# Fitting an antibody to the helical face of a core-binding domain

The surface this antibody covered was mostly helical, with acidic side chains scattered among aromatic and aliphatic ones. It belonged to a core-binding (CB) domain-containing protein from Desulfobacterales, and the binder was an Fv, a pair of heavy-chain and light-chain variable domains. None of these binders was made or tested; all structures and binding effects are predictions.

Target sequence: MALTIPDHLSAIRSYIEKRYKADETFRDIYSDYLTYLDALRFWSRNSTDVAPVRRREYAQLVSELEKELIQTLKKGSDEAS

Starting Fv: VH: QVQLQQSGPGLVKPSGTLSLTCAVSGASVSSHGSWSWVRQSPGRGLEWIGGIYFSGITIYSPSLKSRVTMSVDQPKNQFSLHLTSVTAADTAVYYCARLGSTSGYWGQGTLVTVSS VL: DIQLTQSPSSLSVSVGDRVTITCRASQAINKYLAWYQQKPGKAPKLLLYAADKLQSGVPSRFSGSGSGTDFTLTISSLQPEDFATYYCQHIAGPMFFGGGTKVEIK

Here is the predicted structure of the unmutated complex.
């Protein structure tokens, strides 16, 4: 089953896929990241009064989860393949 | 495996502050996701109160946000709920939870009664 | 924000029946919906995520469908351990729950 990888992370696809298969905590982080990335896209296109607040919240969440997943990959880099 | 253990008093006086703490094991409260509080009373079902992310971002239920705060104690790997100005309507079983897109981990629940 | 409306609020059914529970979102939420099962005195248990994906250890008689605004939880042949209350939950915004559907013995 192909794992969704955003274009800007394509250079580290193999590290993401390997860690996703091996690490339950990373699966949780990455799954949340993908969900919040999709939520950011949803709220960015939404025209309701609350949408600007939600867009800002999800933009920050996406940024913070991306940092966390990259840091998790660095922590395990000594054990890569 | 992520496990959540709740603590805090089960009786709170009207107009007082409800305070609960959730201890996390098997994951770091500072390492991913959001950490939520949910309550349940017979007349209201499951009600999401709010969530706090490791970065300090909080999202509170609009109906409660004027009375609720949440915090993280990173050294103790815990997160907490504070609900002020409580009334009998706040009597409920309170759960802490990690509500992820592919997972849900829940504490054991704490009945909190608001009574003189 | 997004409201979730469950129907019915309760069902009276027999072992072996096919059970269908509906959740409707006030705005299109794509597949950002979870289903929980709760038995008296217990914390909710995640059954399905992403509208139609079974959580590990959940029997295959449980299935989910839908995207956008209309979502369904189906139990193909009800078992005695399936008498419980079921909740839908939105997971791509404030994490509101539906009002619940109590499935009880006829």
């Amino acid at each position: 089953m192909a794992l969704t990888i955003p274009d800007h992370l394509s250079a580290i696809r193999s590290y993401i896929e390997k860690r996703y298969k091996a690490d339950e905590t990373f699966r949780d982080i990455y799954s949340d990241y993908l969900t919040y990335l999709d939520a950011l896209r949803f709220w960015s296109r939404n025209s309701t009064d609350v949408a600007p607040v939600r867009r800002r919240e999800y933009a920050q969440l996406v940024s913070e989860l991306e940092k966390e997943l990259i840091q998790t990959l660095k922590k395990g880099s000594d054990e890569a393949s | 495996q992520v496990q959540l253990q709740q603590s805090g008093p089960g009786l709170v006086k009207p107009s007082g502050t409800l305070s609960l703490t959730c201890a996390v094991s098997g994951a770091s409260v500072s390492s991913h996701g959001s950490w939520s509080w949910v309550r349940q009373s017979p007349g209201r079902g499951l009600e999401w109160i709010g969530g706090i992310y490791f970065s300090g971002i909080t999202i509170y239920s609009p109906s409660l946000k004027s009375r609720v705060t949440m915090s993280v104690d990173q050294p103790k790997n815990q997160f907490s709920l504070h609900l002020t100005s409580v009334t009998a309507a706040d009597t409920a079983v309170y759960y802490c939870a990690r509500l992820g897109s592919t997972s849900g981990y829940w504490g054991q629940g704490t009945l909190v009664t608001v009574s003189s | 924000d997004i409201q979730l409306t469950q129907s019915p609020s309760s069902l009276s059914v027999s072992v072996g029946d096919r059970v269908t529970i509906t959740c409707r979102a006030s705005q299109a939420i794509n597949k950002y919906l979870a289903w929980y099962q709760q038995k008296p005195g217990k914390a909710p248990k995640l059954l399905l995520y992403a509208a139609d994906k079974l959580q590990s250890g959940v029997p295959s008689r449980f299935s989910g469908s839908g995207s956008g605004t209309d979502f369904t939880l189906t139990i193909s042949s009800l078992q005695p351990e399936d008498f419980a209350t079921y909740y839908c939950q939105h997971i791509a915004g404030p994490m509101f729950f539906g009002g619940g559907t109590k499935v009880e013995i006829k």

Numbering runs sequentially along each chain and follows no antibody scheme. Each mutant was built from, and compared with, the best design up to that point, called the parent sequence.

## The light-chain loops and CDR-H1

I'd call light-chain Tyr32Phe/Gly93Leu, in CDR-L1 and CDR-L3, neutral for predicted binding. Tyr32 had rested against target Thr35 and Asp38, hydrogen bonding to the latter. Phenylalanine, lacking the hydroxyl, lost that bond and lay against Asp38 and Ala39. Leu93 kept glycine's backbone hydrogen bond to target Tyr58 and added contact with Leu61, while heavy-chain His32 lost its backbone bond to target Glu68. Gains and losses may have canceled.

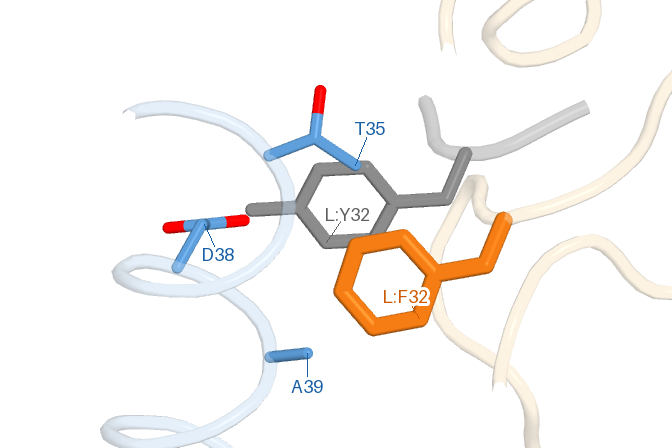
Light-chain Tyr32Phe by target Thr35, Asp38 and Ala39, with the old side chain gray, the new one orange and target residues blue. Dashes in these pictures mark polar contacts in a single prediction; some don't hold up in repeat predictions, and the text doesn't count them.

In terms of predicted binding, heavy-chain Ser31Val/Tyr105Lys, in CDR-H1 and CDR-H3, was a step backward from the parent sequence. Ser31 had grazed target Ile29 and Glu68, and valine grazed only Glu68. Neither residue at 105 held a lasting contact with the target. His32 again lost its bond to Glu68, but the neutral mutant had too, so the contacts explained little.

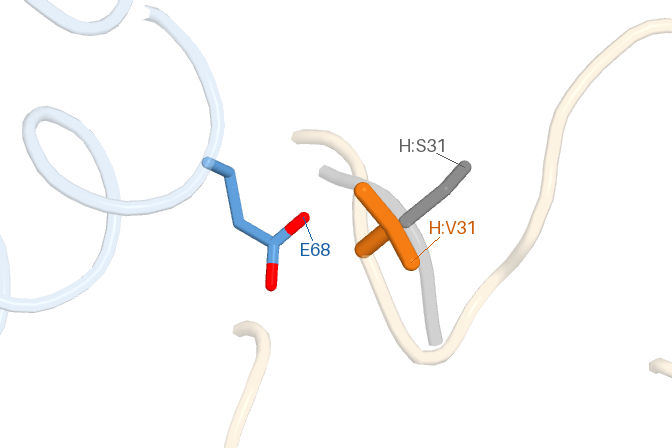
Heavy-chain Ser31Val near target Glu68.

## CDR-H2 and CDR-H3

Heavy-chain Ile57Phe/Tyr105Ala likely made a poorer binder than the parent sequence, by prediction. Ile57, in CDR-H2, had sat against target Gln60 and Leu61. The larger phenylalanine kept both and reached Glu57, and heavy-chain His32 picked up target Asp28. Ala105, like the tyrosine, had no stable partner. More contact did not mean a better design, though neither edit could be blamed individually.

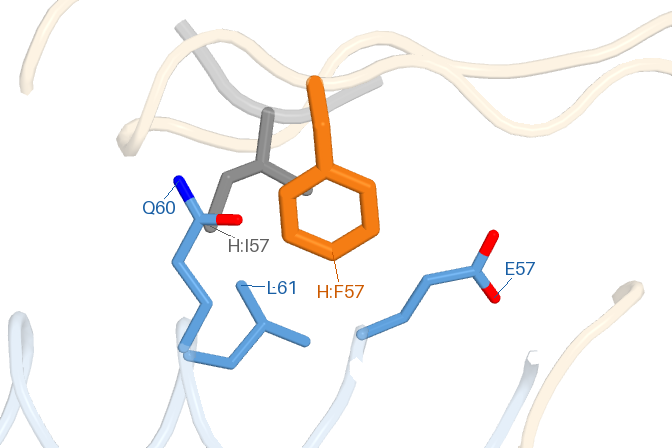
Heavy-chain Ile57Phe with target Glu57, Gln60 and Leu61.

I'd call heavy-chain Ile59Ser, also in CDR-H2, neutral for modeled binding. Isoleucine had leaned on target Glu57, whereas the serine hydrogen bonded to both Glu57 and Arg54. The bond from heavy-chain His32 to target Glu68 disappeared. A small polar group appeared to suit this charged spot about as well as a hydrophobic one.

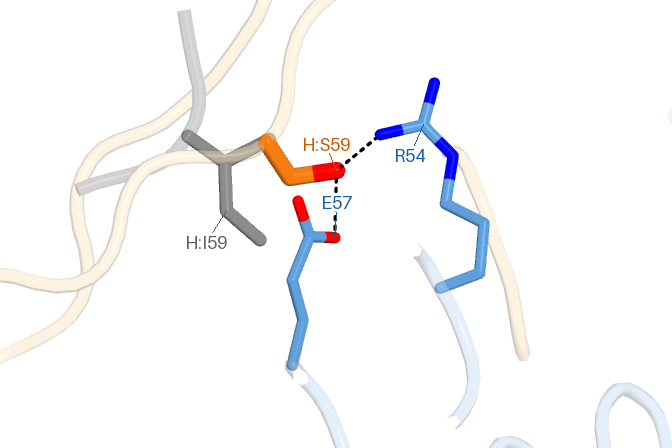
Heavy-chain Ile59Ser with target Arg54 and Glu57.

For computed binding, heavy-chain Ser103Gly in CDR-H3 was a step down from the parent sequence. Serine had only brushed target Asp28, and glycine lost even that, although heavy-chain His32 gained contact with Asp28. So faint a contact hardly explained the drop. Serine may have helped hold the loop's shape, which flexible glycine would do less well.

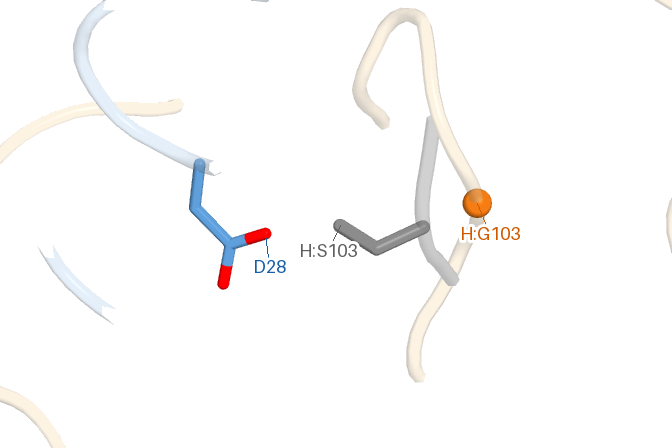
Heavy-chain Ser103Gly near target Asp28.

## CDR-L3

Light-chain Gly93Glu was predicted to bind on par with the parent sequence. Glycine's backbone hydrogen bond to target Tyr58 gave way to contact with Trp43 and a salt bridge with Arg54. The position evidently had room for a long side chain, but the new charge pair may only have repaid the lost bond.

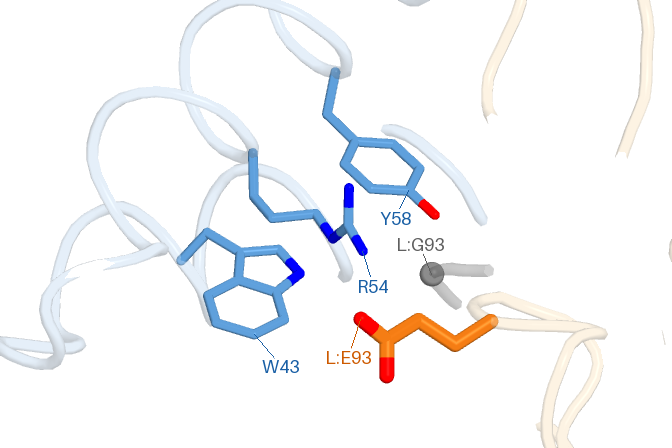
Light-chain Gly93Glu among target Trp43, Arg54 and Tyr58.

I'd call light-chain Pro94Val neutral for expected binding as well. Proline had rested on target Arg54. Valine touched both Arg54 and Tyr58 and made a backbone hydrogen bond to Tyr58, while neighboring Gly93 lost its own, so the bond in effect moved along by one residue. Heavy-chain His32 exchanged its bond to target Glu68 for contact with Asp28.

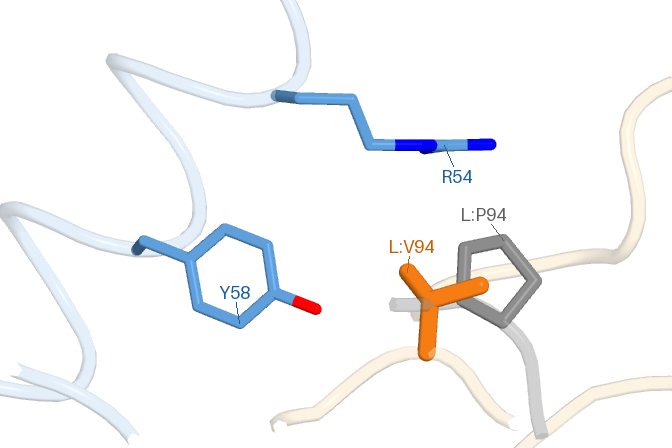
Light-chain Pro94Val with target Arg54 and Tyr58.

## Along CDR-H3 and its neighbors

In terms of predicted binding, heavy-chain Ile59Glu/Arg98Pro was a long step backward from the parent sequence. Ile59 had contacted target Glu57, and Arg98, in CDR-H3, had formed a salt bridge with target Asp32. The mutant could not be placed reliably, so its contacts were unknown. Plausibly, glutamate repelled Glu57, or proline cost the salt bridge and distorted the loop, or both.

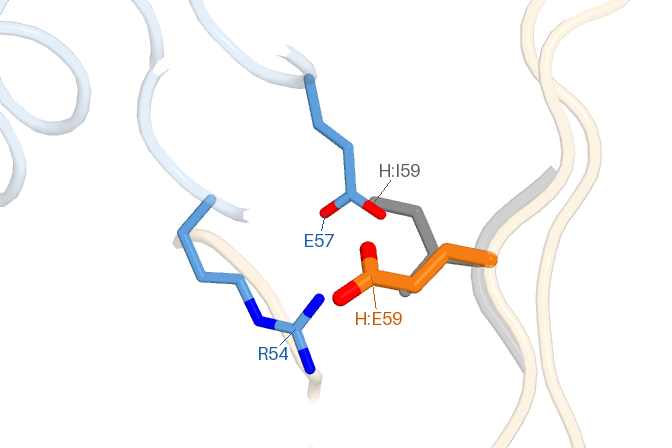
Heavy-chain Ile59Glu by target Arg54 and Glu57, with the mutant laid onto the parent sequence's pose.

Heavy-chain Ile57Leu/Arg98Gln likely gave a poorer binder than the parent sequence, as modeled. Where isoleucine had nestled against target Gln60 and Leu61, leucine just skimmed Gln60. Uncharged glutamine lost the salt bridge to target Asp32 and found no lasting substitute. Both mutants lacking Arg98 had now declined, which suggested that this acidic patch favored a positive charge, though each carried a second edit.

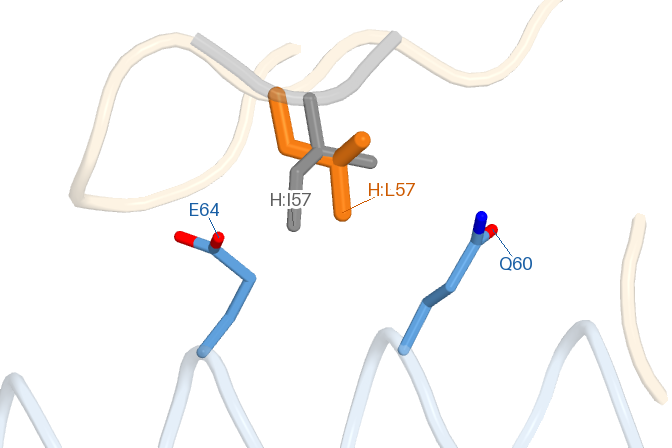
Heavy-chain Ile57Leu near target Gln60 and Glu64, with the old binder laid onto the new pose.

I'd call heavy-chain Ser103Leu/Tyr105Gly a loser for predicted binding. The original residues had offered only Ser103's light touch on target Asp28, and the mutant's position on the target was too uncertain to read contacts from. Adding bulk at one site and flexibility at the other may have unsettled CDR-H3.

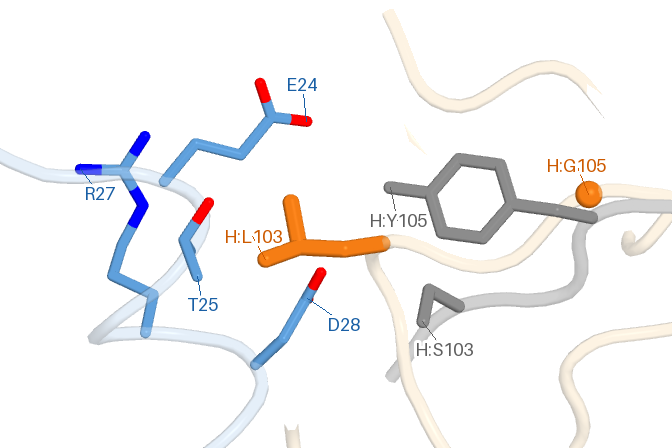
Heavy-chain Ser103Leu/Tyr105Gly near target Glu24, Thr25, Arg27 and Asp28, with the mutant laid onto the parent sequence's pose.

For computed binding, heavy-chain Ser103Pro with light-chain Gly93Glu fell far behind the parent sequence. No dependable pose emerged to show what became of Ser103's brush with target Asp28 or Gly93's bond to target Tyr58. Since Gly93Glu alone had been neutral, proline was the likelier cause. Glycine, leucine and proline at 103 had all appeared in poorer designs, consistent with serine supporting the loop's conformation.

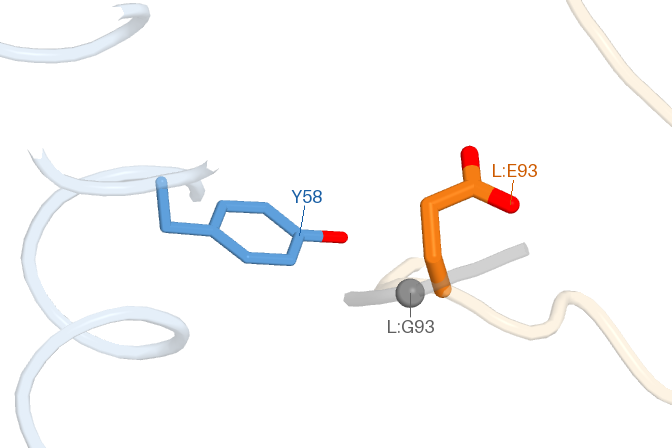
Light-chain Gly93Glu near target Tyr58.

Heavy-chain Tyr105Asp was likely on par with the parent sequence in predicted binding. Neither side chain engaged the target consistently, and heavy-chain His32 again swapped its bond to target Glu68 for contact with Asp28. Tyrosine thus seemed dispensable here. That cast suspicion on the partner edits in the earlier pairs, without clearing lysine, alanine or glycine at 105.

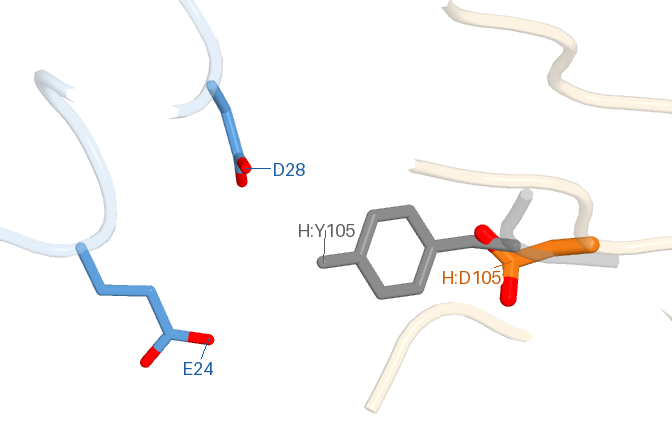
Heavy-chain Tyr105Asp with target Glu24 and Asp28.

## CDR-L3 and the target's aromatic patch

I'd call light-chain Gly93Tyr/Pro94Asp a winner for predicted binding. In place of glycine's backbone bond to target Tyr58, tyrosine spread across Asp38, Ala39 and Phe42, hydrogen bonded to Asp38 and made a backbone bond to Trp43. A ring with a hydroxyl suits such a mix of nonpolar surface and carboxylate. Asp94 only grazed target Trp43 and Arg54, giving up proline's closer contact with the arginine.

The effects spread. Heavy-chain His32 lost its bond to target Glu68 but settled against Asp32 and hydrogen bonded to it, and heavy-chain Tyr60 gained a backbone bond to target Arg54. Light-chain Asp1 lost its salt bridge to that arginine. Tyr93 had the richer contacts, but neither edit was tried alone, so credit belonged to the pair. Both entered the parent sequence.

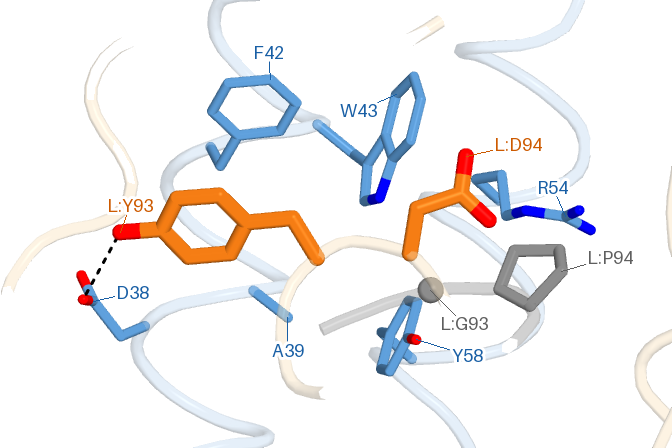
Light-chain Gly93Tyr/Pro94Asp with target Asp38, Ala39, Phe42, Trp43, Arg54 and Tyr58.

## The heavy-chain loops on the acidic helices

In terms of modeled binding, heavy-chain Phe54Leu in CDR-H2 was an improvement over the new parent sequence. Both residues lay against target Glu64 and Leu65. Heavy-chain Ile57 gained contact with Glu64 as Ser55 lost it, and His32 lost its hydrogen bond to target Asp32. The contacts offered no clear reason for the gain, though the smaller leucine may have let the loop sit more comfortably on the helix. The edit was kept.

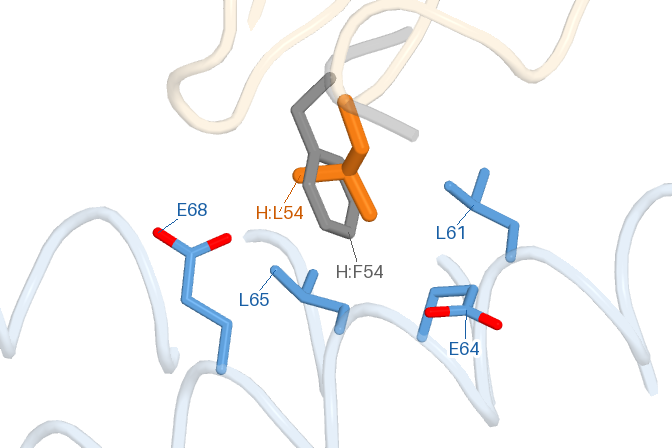
Heavy-chain Phe54Leu with target Leu61, Glu64, Leu65 and Glu68.

Heavy-chain Ser55Gly/Gly100Ser, in CDR-H2 and CDR-H3, likely made a better binder than the parent sequence, by prediction. Ser55 no longer had a stable contact, and its replacement lightly touched target Glu64. Gly100 had merely skimmed target Asp32, whereas serine hydrogen bonded to Asp28, a natural partner for a hydroxyl. Heavy-chain His32 regained its bond to target Asp32 and reached Leu65, Leu54 reached target Glu68, and Ile59 lost contact with target Tyr58. The new serine bond and a more pliable CDR-H2 could each have helped, and both edits were carried forward.

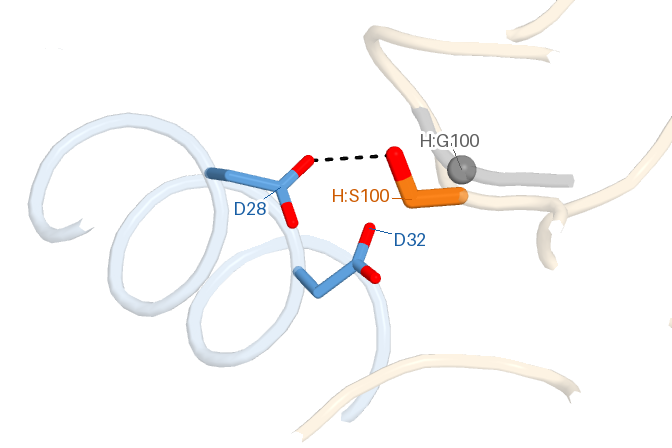
Heavy-chain Gly100Ser with target Asp28 and Asp32.

I'd call heavy-chain Ser101Tyr/Thr102His, in CDR-H3, neutral for predicted binding. Ser101 had hydrogen bonded to target Asp32 through both backbone and side chain. Tyrosine kept only the backbone bond but lay against target Ser31 and Thr35. Histidine rested on target Asp28 without threonine's hydrogen bond. Added surface contact seemed to offset the lost bonds, and the parent sequence stayed as it was.

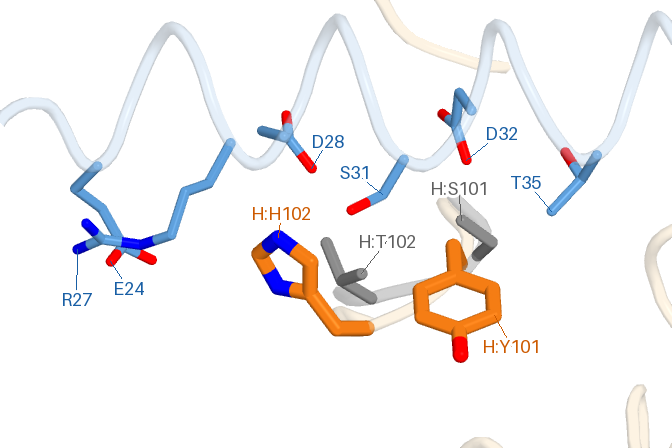
Heavy-chain Ser101Tyr/Thr102His with target Glu24, Arg27, Asp28, Ser31, Asp32 and Thr35.

## The whole interface

The best design combined light-chain Gly93Tyr/Pro94Asp with heavy-chain Phe54Leu/Ser55Gly/Gly100Ser. It was predicted to bind far better than the starting Fv, and its interface was modeled with confidence.

Final Fv: VH: QVQLQQSGPGLVKPSGTLSLTCAVSGASVSSHGSWSWVRQSPGRGLEWIGGIYLGGITIYSPSLKSRVTMSVDQPKNQFSLHLTSVTAADTAVYYCARLSSTSGYWGQGTLVTVSS VL: DIQLTQSPSSLSVSVGDRVTITCRASQAINKYLAWYQQKPGKAPKLLLYAADKLQSGVPSRFSGSGSGTDFTLTISSLQPEDFATYYCQHIAYDMFFGGGTKVEIK

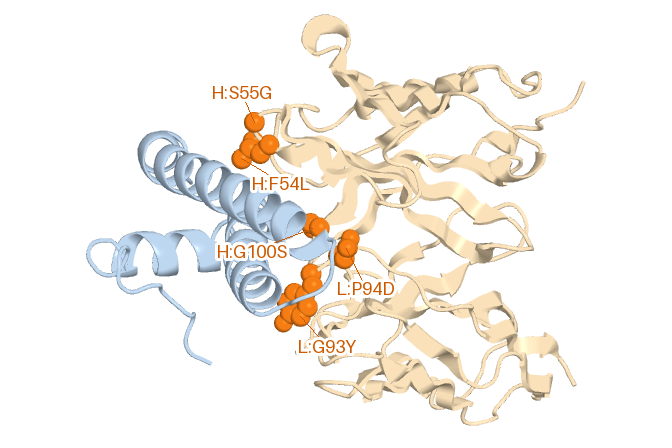
The final complex, with the target pale blue, the binder pale orange and side chains that differ from the start shown as orange spheres.

The predictions favored hydrogen bond donors and a positive charge facing target Asp28 and Asp32. In the final model, heavy-chain Arg98 had switched its salt bridge to Asp28, which Ser100 and Thr102 also bonded, while heavy-chain His32 and Ser101 bonded to Asp32. Along the target helix from Glu57 to Glu68, they favored medium-sized aliphatic side chains at heavy-chain 54 and 57, with Tyr53 against target Leu61 and glycine at 55. Heavy-chain 59 accepted isoleucine or serine.

On the light chain, they favored tyrosine at 93, covering target Ala39 and Phe42 and joining Asn30 and Tyr32 in bonding to target Asp38. It was paired with aspartate at 94, which ended up salt bridged to target Arg54, while the CDR-L3 backbone held target Tyr58.

The clearest thing to avoid was replacing heavy-chain Ser103, despite its slight contact. On the weaker evidence of paired edits, the predictions also argued against proline in CDR-H3, losing Arg98, swapping Ile57 for leucine or phenylalanine, and placing an acid at heavy-chain 59 opposite target Glu57.